Client: A tyrosine sits on a helix of my target, with three binder side chains gathered against it. The target is a helix-turn-helix domain containing protein from Staphylococcus, and the design is a 68-residue minibinder.

Target: MIKNLADFTEEERQKAMERYYILEPYFKKLKSVRGVSESAKVPNRKLYNWISRYKNDGLVGLIDKTRKDRNRIKIEESTIKFVQNEYFSNRGISIASIHRKTKQWCNNNTLSEPSYYQVYNIIK

Starting binder: SSEIYEMKEEVFLLFFELDDDTAEEMAERIVEEYGDVLGITDKDDLAIKIFSKFADEYGYNPEDDDQQ

Folding the sequences together gives this model.
């Protein structure tokens, strides 16, 4: 059963329904994810994530999370500089290695730990 | 834990750095070689599980990709 759908606004529910209808040809086995991506002009990566969220949480999983966008970039400037310095000082270092080192450094300095994706975005 | 969650981190992370066509081809190859072991029969199912793991463990939010 879909939980907490009534806790969202009509606009939020309507946006989730729009995402469902974009995905519907995939669920009905009429199109691959690529086929949906091309017809709806939505990147494969978003569709993979939407499908996973729908399987886990139903329509609630398709609710747009952009209402929390301000919290996505709450990385300390010193942490950003640490990530950049590791990347430029260590030729060939993987983002995964930088992420692990950055988490340890943040912990040692009582700073909030970044997610892998936040580290990836700093470097890309 | 599923074997998807035990994939080598470097293979798993390549999906963020590949274009969609190349990622799709890689997913097809993995399903062909390891589908029986992974319990996965098509490339879309594999990619869905990979990005589910990213969302859960690595903070991936695809809405961030739209806000460049």
């Amino acid at each position: 059963m879909i939980k907490n759908l009534a806790d969202f606004t009509e606009e939020e529910r309507q946006k989730a329904m729009e995402r469902y209808y974009i995905l519907e040809p995939y669920f009905k086995k009429l199109k691959s994810v690529r086929g949906v991506s091309e017809s709806a002009k939505v990147p494969n990566r978003k569709l993979y994530n939407w499908i996973s969220r729908y399987k886990n949480d139903g329509l609630v999983g398709l609710i747009d999370k952009t209402r929390k966008d301000r919290n996505r970039i709450k990385i300390e400037e010193s942490t950003i500089k640490f990530v950049q310095n590791e990347y430029f000082s260590n030729r060939g270092i993987s983002i995964a290695s930088i992420h692990r080192k950055t988490k340890q450094w943040c912990n040692n300095n009582t700073l909030s730990e970044p997610s892998y994706y936040q580290v990836y975005n700093i470097i890309k | 834990s599923s074997e998807i969650y035990e994939m080598k981190e470097e293979v798993f992370l390549l999906f963020f750095e590949l274009d969609d066509d190349t990622a799709e081809e890689m997913a097809e190859r993995i399903v062909e070689e390891y589908g029986d072991v992974l319990g996965i029969t098509d490339k879309d199912d594999l990619a869905i599980k990979i990005f589910s793991k990213f969302a859960d463990e690595y903070g991936y939010n695809p809405e961030d990709d739209d806000q460049q």

Consultant: That is the target's Tyr48, in a site rich in tyrosines and positive charges. All structures and binding effects here are computed predictions, with no measurements behind them.

Client: Is binding enhanced by changing the binder's Asp21 to Tyr and Asp66 to Leu?

Consultant: No, predicted binding is greatly diminished, and no reliable pose emerges. In the parent, meaning the best design so far, these aspartates in helices 2 and 4 form salt bridges with target Arg34 and Lys46. Both charges go, so neither change can be blamed alone.

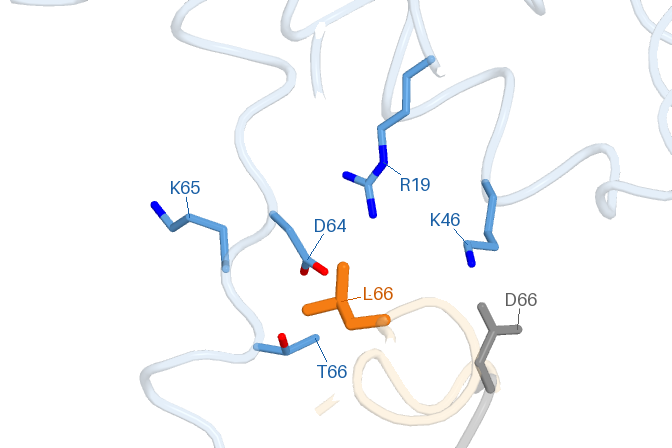
Asp66 to Leu, laid onto the parent's pose near target Lys46 and Lys65, with the old side chain gray, the new orange and target residues blue. In every panel, a dashed line is a polar contact in that particular model; some don't hold up in repeat predictions, and the text doesn't count them.

Client: Explain what Pro62 to Tyr with Gln67 to Asn does.

Consultant: It impairs predicted binding. Pro62 starts helix 4, resting against target Lys46 and Asn49. Tyrosine meets target Lys65 instead, and binder Asp66 loses its salt bridge. Loop position 67 makes little contact either way.

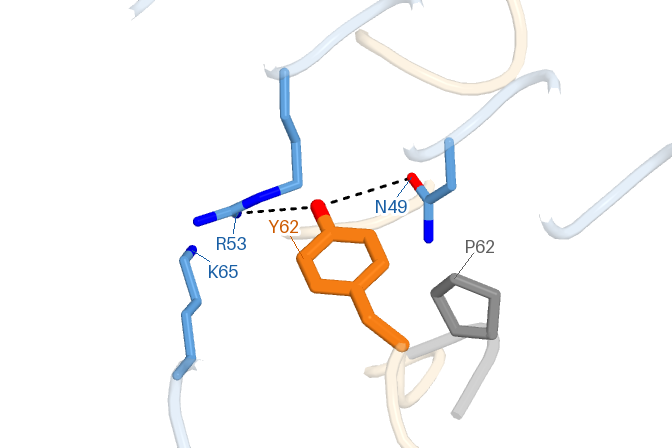
Pro62 to Tyr near target Asn49, Arg53 and Lys65, with the parent laid onto the new pose.

Client: How would you characterise the impact of binder Asp64 to Gln?

Consultant: The modelled bound state is destabilised. Neither side chain at this helix 4 position holds a steady contact with the target, so the contacts don't explain it.

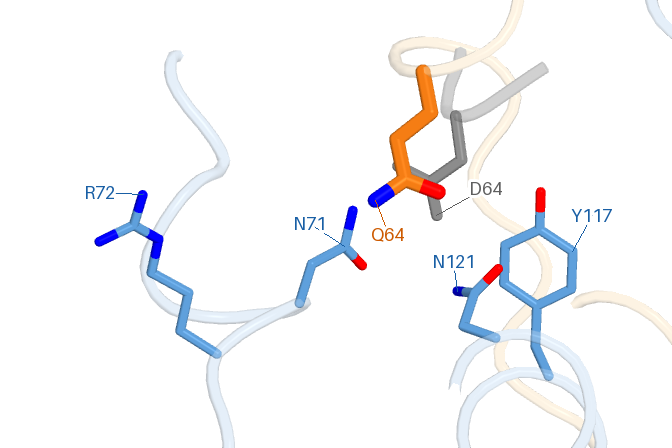
Asp64 to Gln near target Arg72 and Tyr117.

Client: Is binding impaired by Tyr60 to Arg with Asp66 to Glu?

Consultant: Yes, severely in the prediction, with no dependable pose. Loop residue Tyr60 lies against target Tyr117. Arginine puts a positive charge near a basic surface, while glutamate lengthens the partner of target Lys46; either could be responsible.

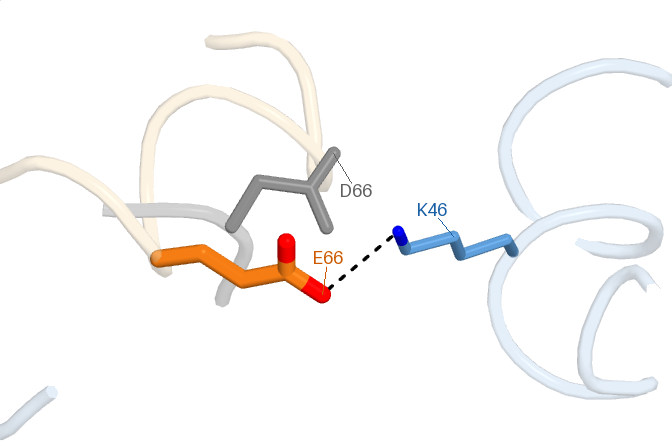
Asp66 to Glu beside target Lys46.

Client: I'm curious whether Glu63 to Asp leaves the target bound more firmly.

Consultant: Yes, more firmly, as computed. This helix 4 residue keeps its salt bridge to target Arg19, adds one to target Arg53, and gains hydrogen bonds with the target's Lys65 backbone and Thr66. The shorter acid seems to fit both arginines, although target Asp64 stays close and binder Asp20 loses its bridge to target Arg45. This variant becomes the parent.

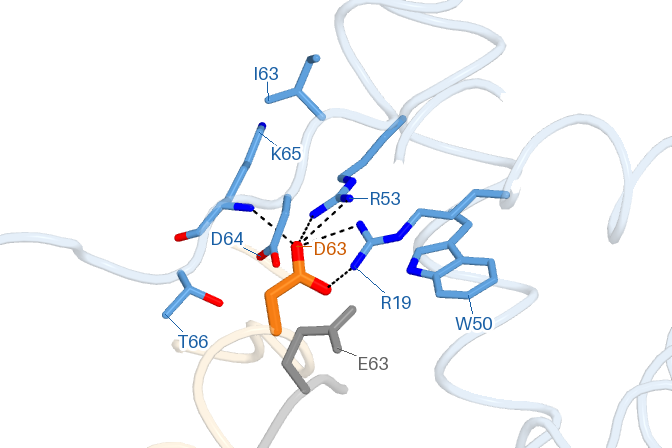
Glu63 to Asp among target Arg19, Arg53, Lys65 and Thr66.

Client: Is binding enhanced by Pro62 to Ser?

Consultant: No, it is predicted to fall sharply, leaving no trustworthy pose. Serine lacks the ring that rests on target Lys46 and Asn49, and may loosen the start of helix 4.

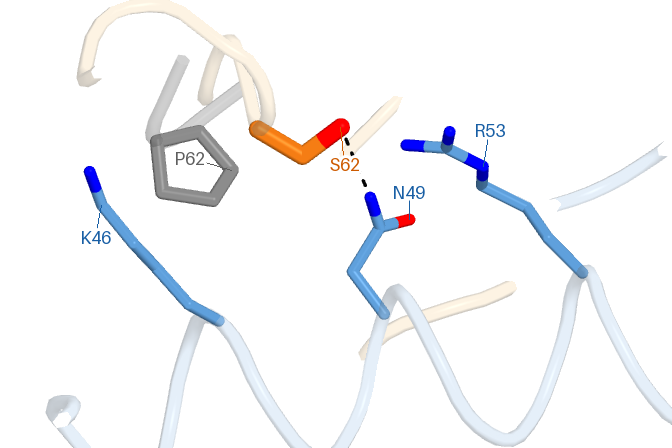
Pro62 to Ser near target Lys46 and Asn49.

Client: Explain the effect of Ile48 to Leu with Asn61 to His.

Consultant: It impairs modelled binding. Binder Ile48, in helix 3, nestles against target Tyr26, Tyr48, Ile51 and Ser52; leucine, branched differently, reaches only Tyr48 and Ile51. Histidine also forfeits the loop's hydrogen bond to the target's Lys65 backbone, so either loss may matter.

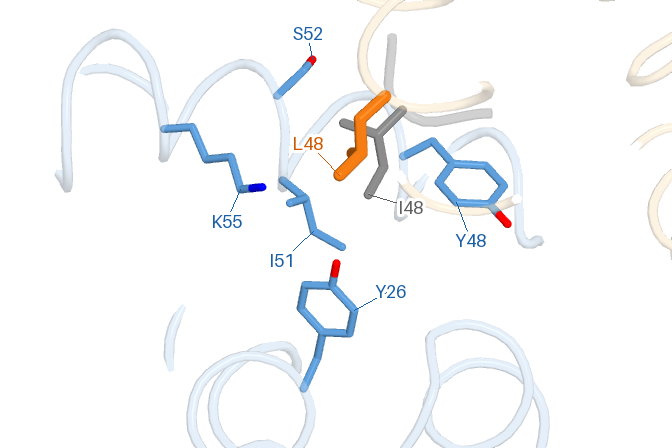
Ile48 to Leu near target Tyr26, Tyr48, Ile51 and Ser52.

Client: How would you characterise the bound state after Asp63 to Trp?

Consultant: It is predicted to be destabilised. Tryptophan spreads over target Arg19, Trp50, Arg53 and their neighbours, but gives up both salt bridges. Charge pairing appears to be worth more here than bulk.

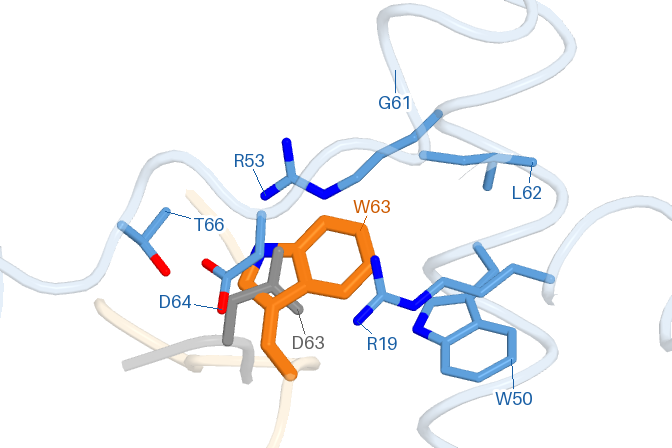
Asp63 to Trp near target Arg19, Trp50 and Arg53.

Client: Is binding impaired by Asp20 to His with Asp44 to Ile?

Consultant: Yes, the predicted loss is large, and the pose becomes uncertain. Asp20, in helix 2, touches target Asn44. Asp44, in helix 3, hydrogen bonds to the target's Tyr48 and Val33 backbone, which an isoleucine side chain cannot do. The two effects aren't separable.

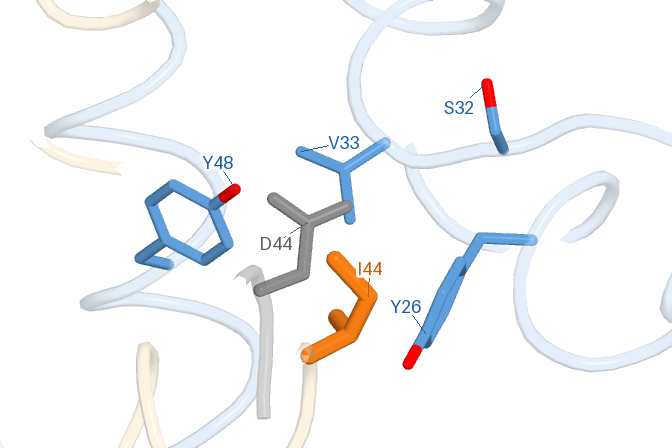
Asp44 to Ile near target Tyr26, Val33 and Tyr48.

Client: Does Glu17 to Met with Gln67 to Val hold the target more firmly than the parent does?

Consultant: No, less firmly in the model. Glu17, in helix 1, hydrogen bonds to the target's Tyr116 and Ile95 backbone, whereas methionine only leans on target Tyr120. Valine loses Gln67's contact with target Thr66. The new nonpolar contact apparently doesn't repay these losses.

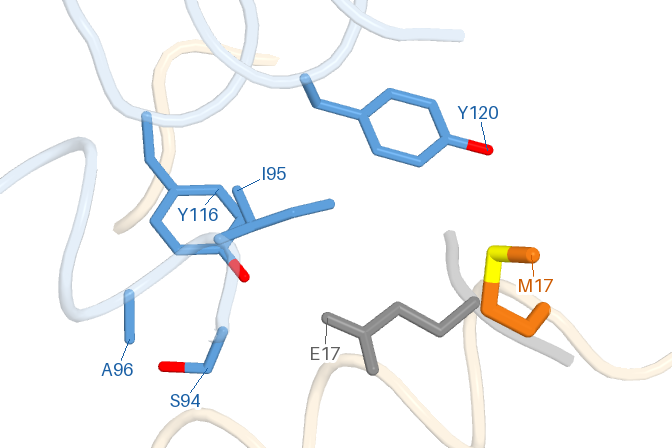
Glu17 to Met near target Ile95, Tyr116 and Tyr120.

Client: Is binding enhanced by Ile48 to Asp?

Consultant: No, computed binding is greatly diminished, with no credible pose. Burying a charge against target Tyr26, Tyr48 and Ile51 is probably costly, and isoleucine's hydrophobic surface is gone too.

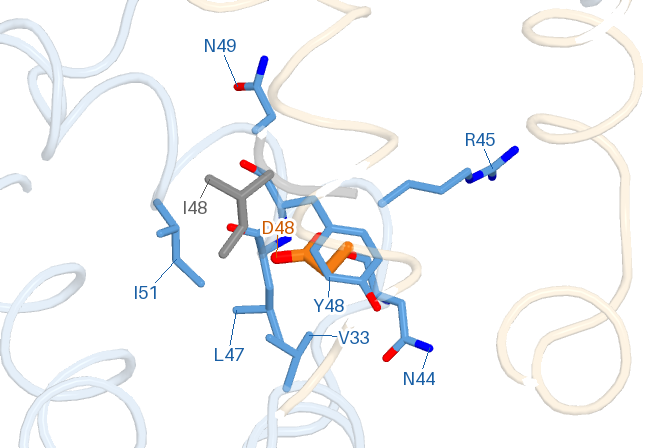
Ile48 to Asp, laid onto the parent's pose near target Val33, Tyr48 and Ile51.

Client: Explain what Leu13 to Val with Gly59 to Asn does.

Consultant: It impairs expected binding. Leu13, in helix 1, reaches target Tyr116, and the shorter valine doesn't. Loop position 59 only grazes the target either way, but its neighbours Tyr58 and Tyr60 lose hydrogen bonds to the target backbone, perhaps because glycine permits a particular turn.

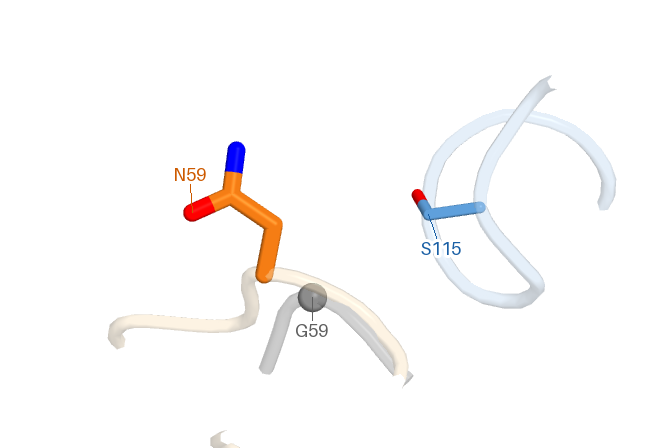
Gly59 to Asn near target Ser115.

Client: What is the impact of Phe51 to Gln on the bound state?

Consultant: Its predicted stability is about the same, so the parent stays. Phe51, in helix 3, lies against target Arg45 and Tyr48. Glutamine keeps the latter contact and hydrogen bonds to target Asn49, plausibly an even trade.

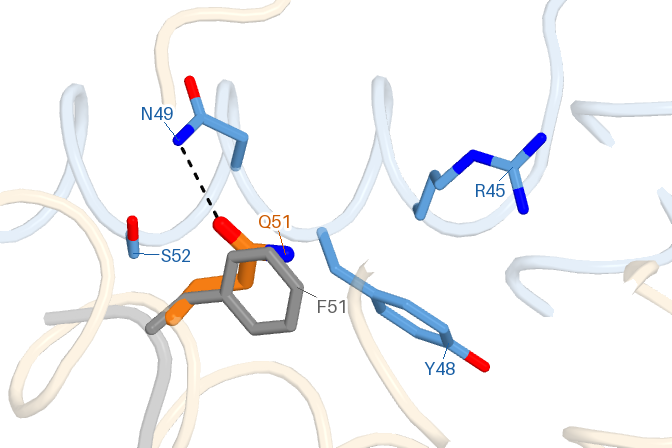
Phe51 to Gln near target Arg45, Tyr48 and Asn49.

Client: Is binding impaired by Phe16 to Trp?

Consultant: Yes, as modelled. Phe16, in helix 1, fits against target Arg45, Tyr116, Tyr117 and Tyr120. Tryptophan contacts only Tyr117 and, through its backbone, Arg45, suggesting that the larger ring fits this cluster poorly.

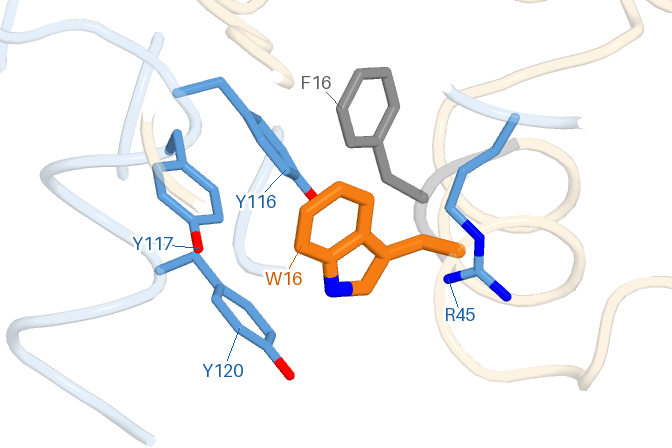
Phe16 to Trp among target Arg45, Tyr116, Tyr117 and Tyr120.

Client: I wonder whether Glu6 to Ala with Ala47 to Met gives a firmer hold.

Consultant: Yes, the predicted hold is firmer, and both changes enter the parent. Loop position 6 has no steady contact before or after. Position 47, in helix 3, still meets target Tyr48, and methionine may cover that ring better. Binder Asp20 also regains its bridge to target Arg45. Neither change can take sole credit.

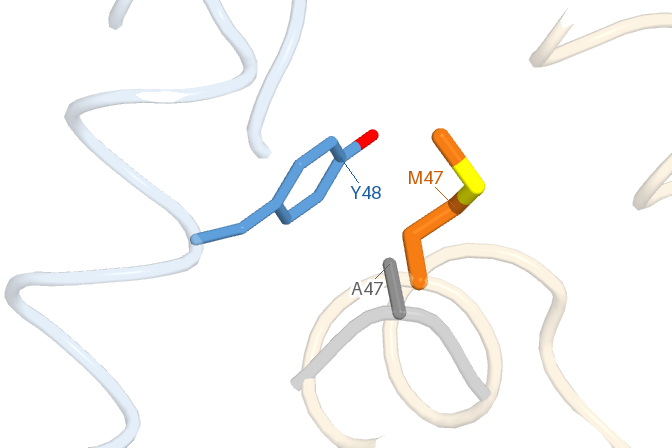
Ala47 to Met beside target Tyr48.

Client: Is binding enhanced by Pro62 to Gln?

Consultant: No, it is greatly diminished in the prediction. Glutamine still touches target Lys46 and Asn49 and adds a hydrogen bond to the target's Arg45 backbone, so contacts don't account for this. With tyrosine and serine also faring poorly, proline's rigidity may be what counts.

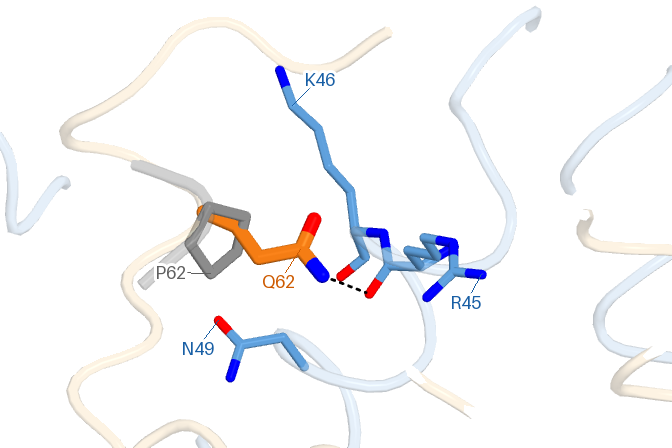
Pro62 to Gln near target Arg45, Lys46 and Asn49.

Client: Explain what Asp21 to Glu does.

Consultant: It leaves predicted binding essentially unchanged and isn't kept. Its salt bridge to target Arg34 disappears, so that pairing seems dispensable, perhaps because binder Glu24 also serves this arginine.

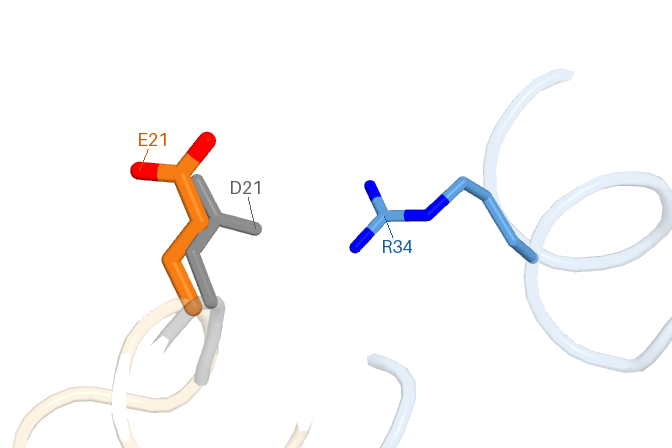
Asp21 to Glu near target Arg34.

Client: How would you characterise Asn61 to Leu with Asp65 to Ala?

Consultant: The computed bound state is strongly destabilised. Asn61 hydrogen bonds to the target's Lys65 backbone, and Asp65, in helix 4, to target Tyr117. The nonpolar replacements do neither. The pose shifts and binder Phe16 leaves its three tyrosines, suggesting that one or both bonds help position the binder.

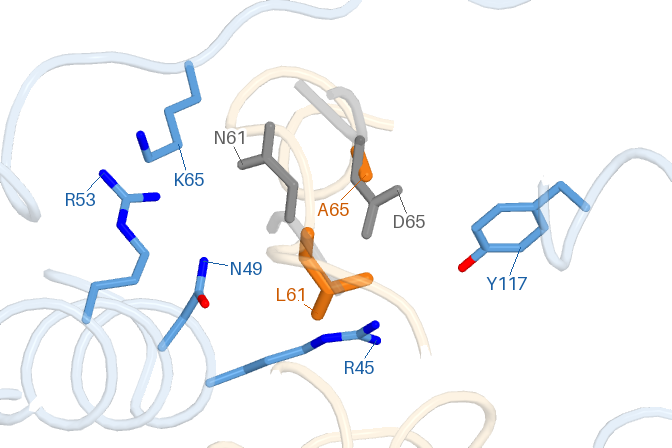
Asn61 to Leu and Asp65 to Ala near target Asn49, Lys65 and Tyr117.

Client: Is binding impaired by Phe15 to Glu with Leu18 to Gly?

Consultant: No, predicted binding is roughly preserved, and the parent stays. Phe15, in helix 1, only brushes target Arg45, while glutamate settles against target Arg45 and Tyr48 and hydrogen bonds to target Asn44. That may offset the bonds to Arg45 lost by binder loop position 18 and Asp20.

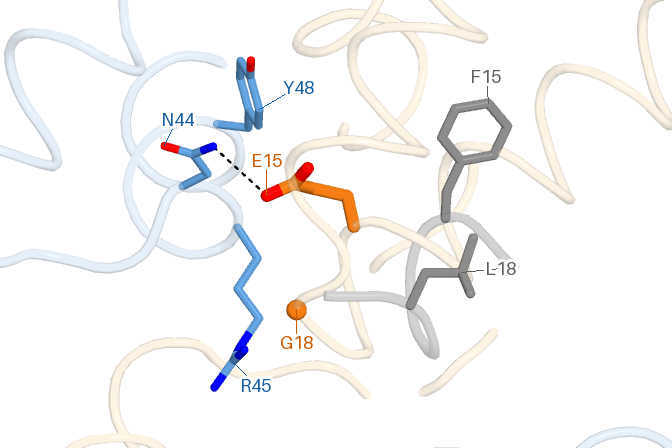
Phe15 to Glu and Leu18 to Gly near target Asn44, Arg45 and Tyr48.

Client: Which design is best overall?

Consultant: The one carrying Glu63 to Asp, Glu6 to Ala and Ala47 to Met. It is predicted to bind far better than the start, with a confidently modelled interface.

Final binder: SSEIYAMKEEVFLLFFELDDDTAEEMAERIVEEYGDVLGITDKDDLMIKIFSKFADEYGYNPDDDDQQ

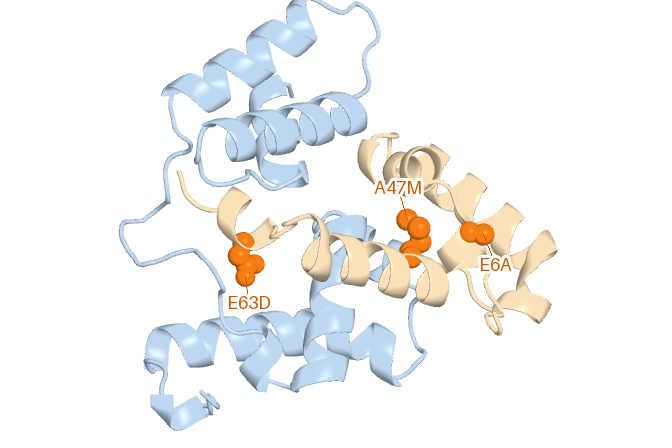
The whole final complex, target pale blue and binder pale orange, with side chains that differ from the start as orange spheres.

Client: So what does this target want from a binder?

Consultant: The predictions favor hydrophobic side chains around target Tyr48, with binder Ile48 and probably Met47, and a phenylalanine at binder position 16 against target Tyr116, Tyr117 and Tyr120. They favor proline at binder position 62, then a short acid at 63 to pair with target Arg19 and Arg53.

Less certainly, since their changes come in pairs, they support keeping binder Leu13 and Tyr60 for packing, Glu17, Asp44, Asn61 and Asp65 for hydrogen bonds, and Asp66 for its salt bridge. The binder tolerates glutamine at 51, glutamate at 21, and Glu15 together with Gly18. The changes to avoid are an acid at 48, tryptophan at 16 or 63, and replacing Pro62.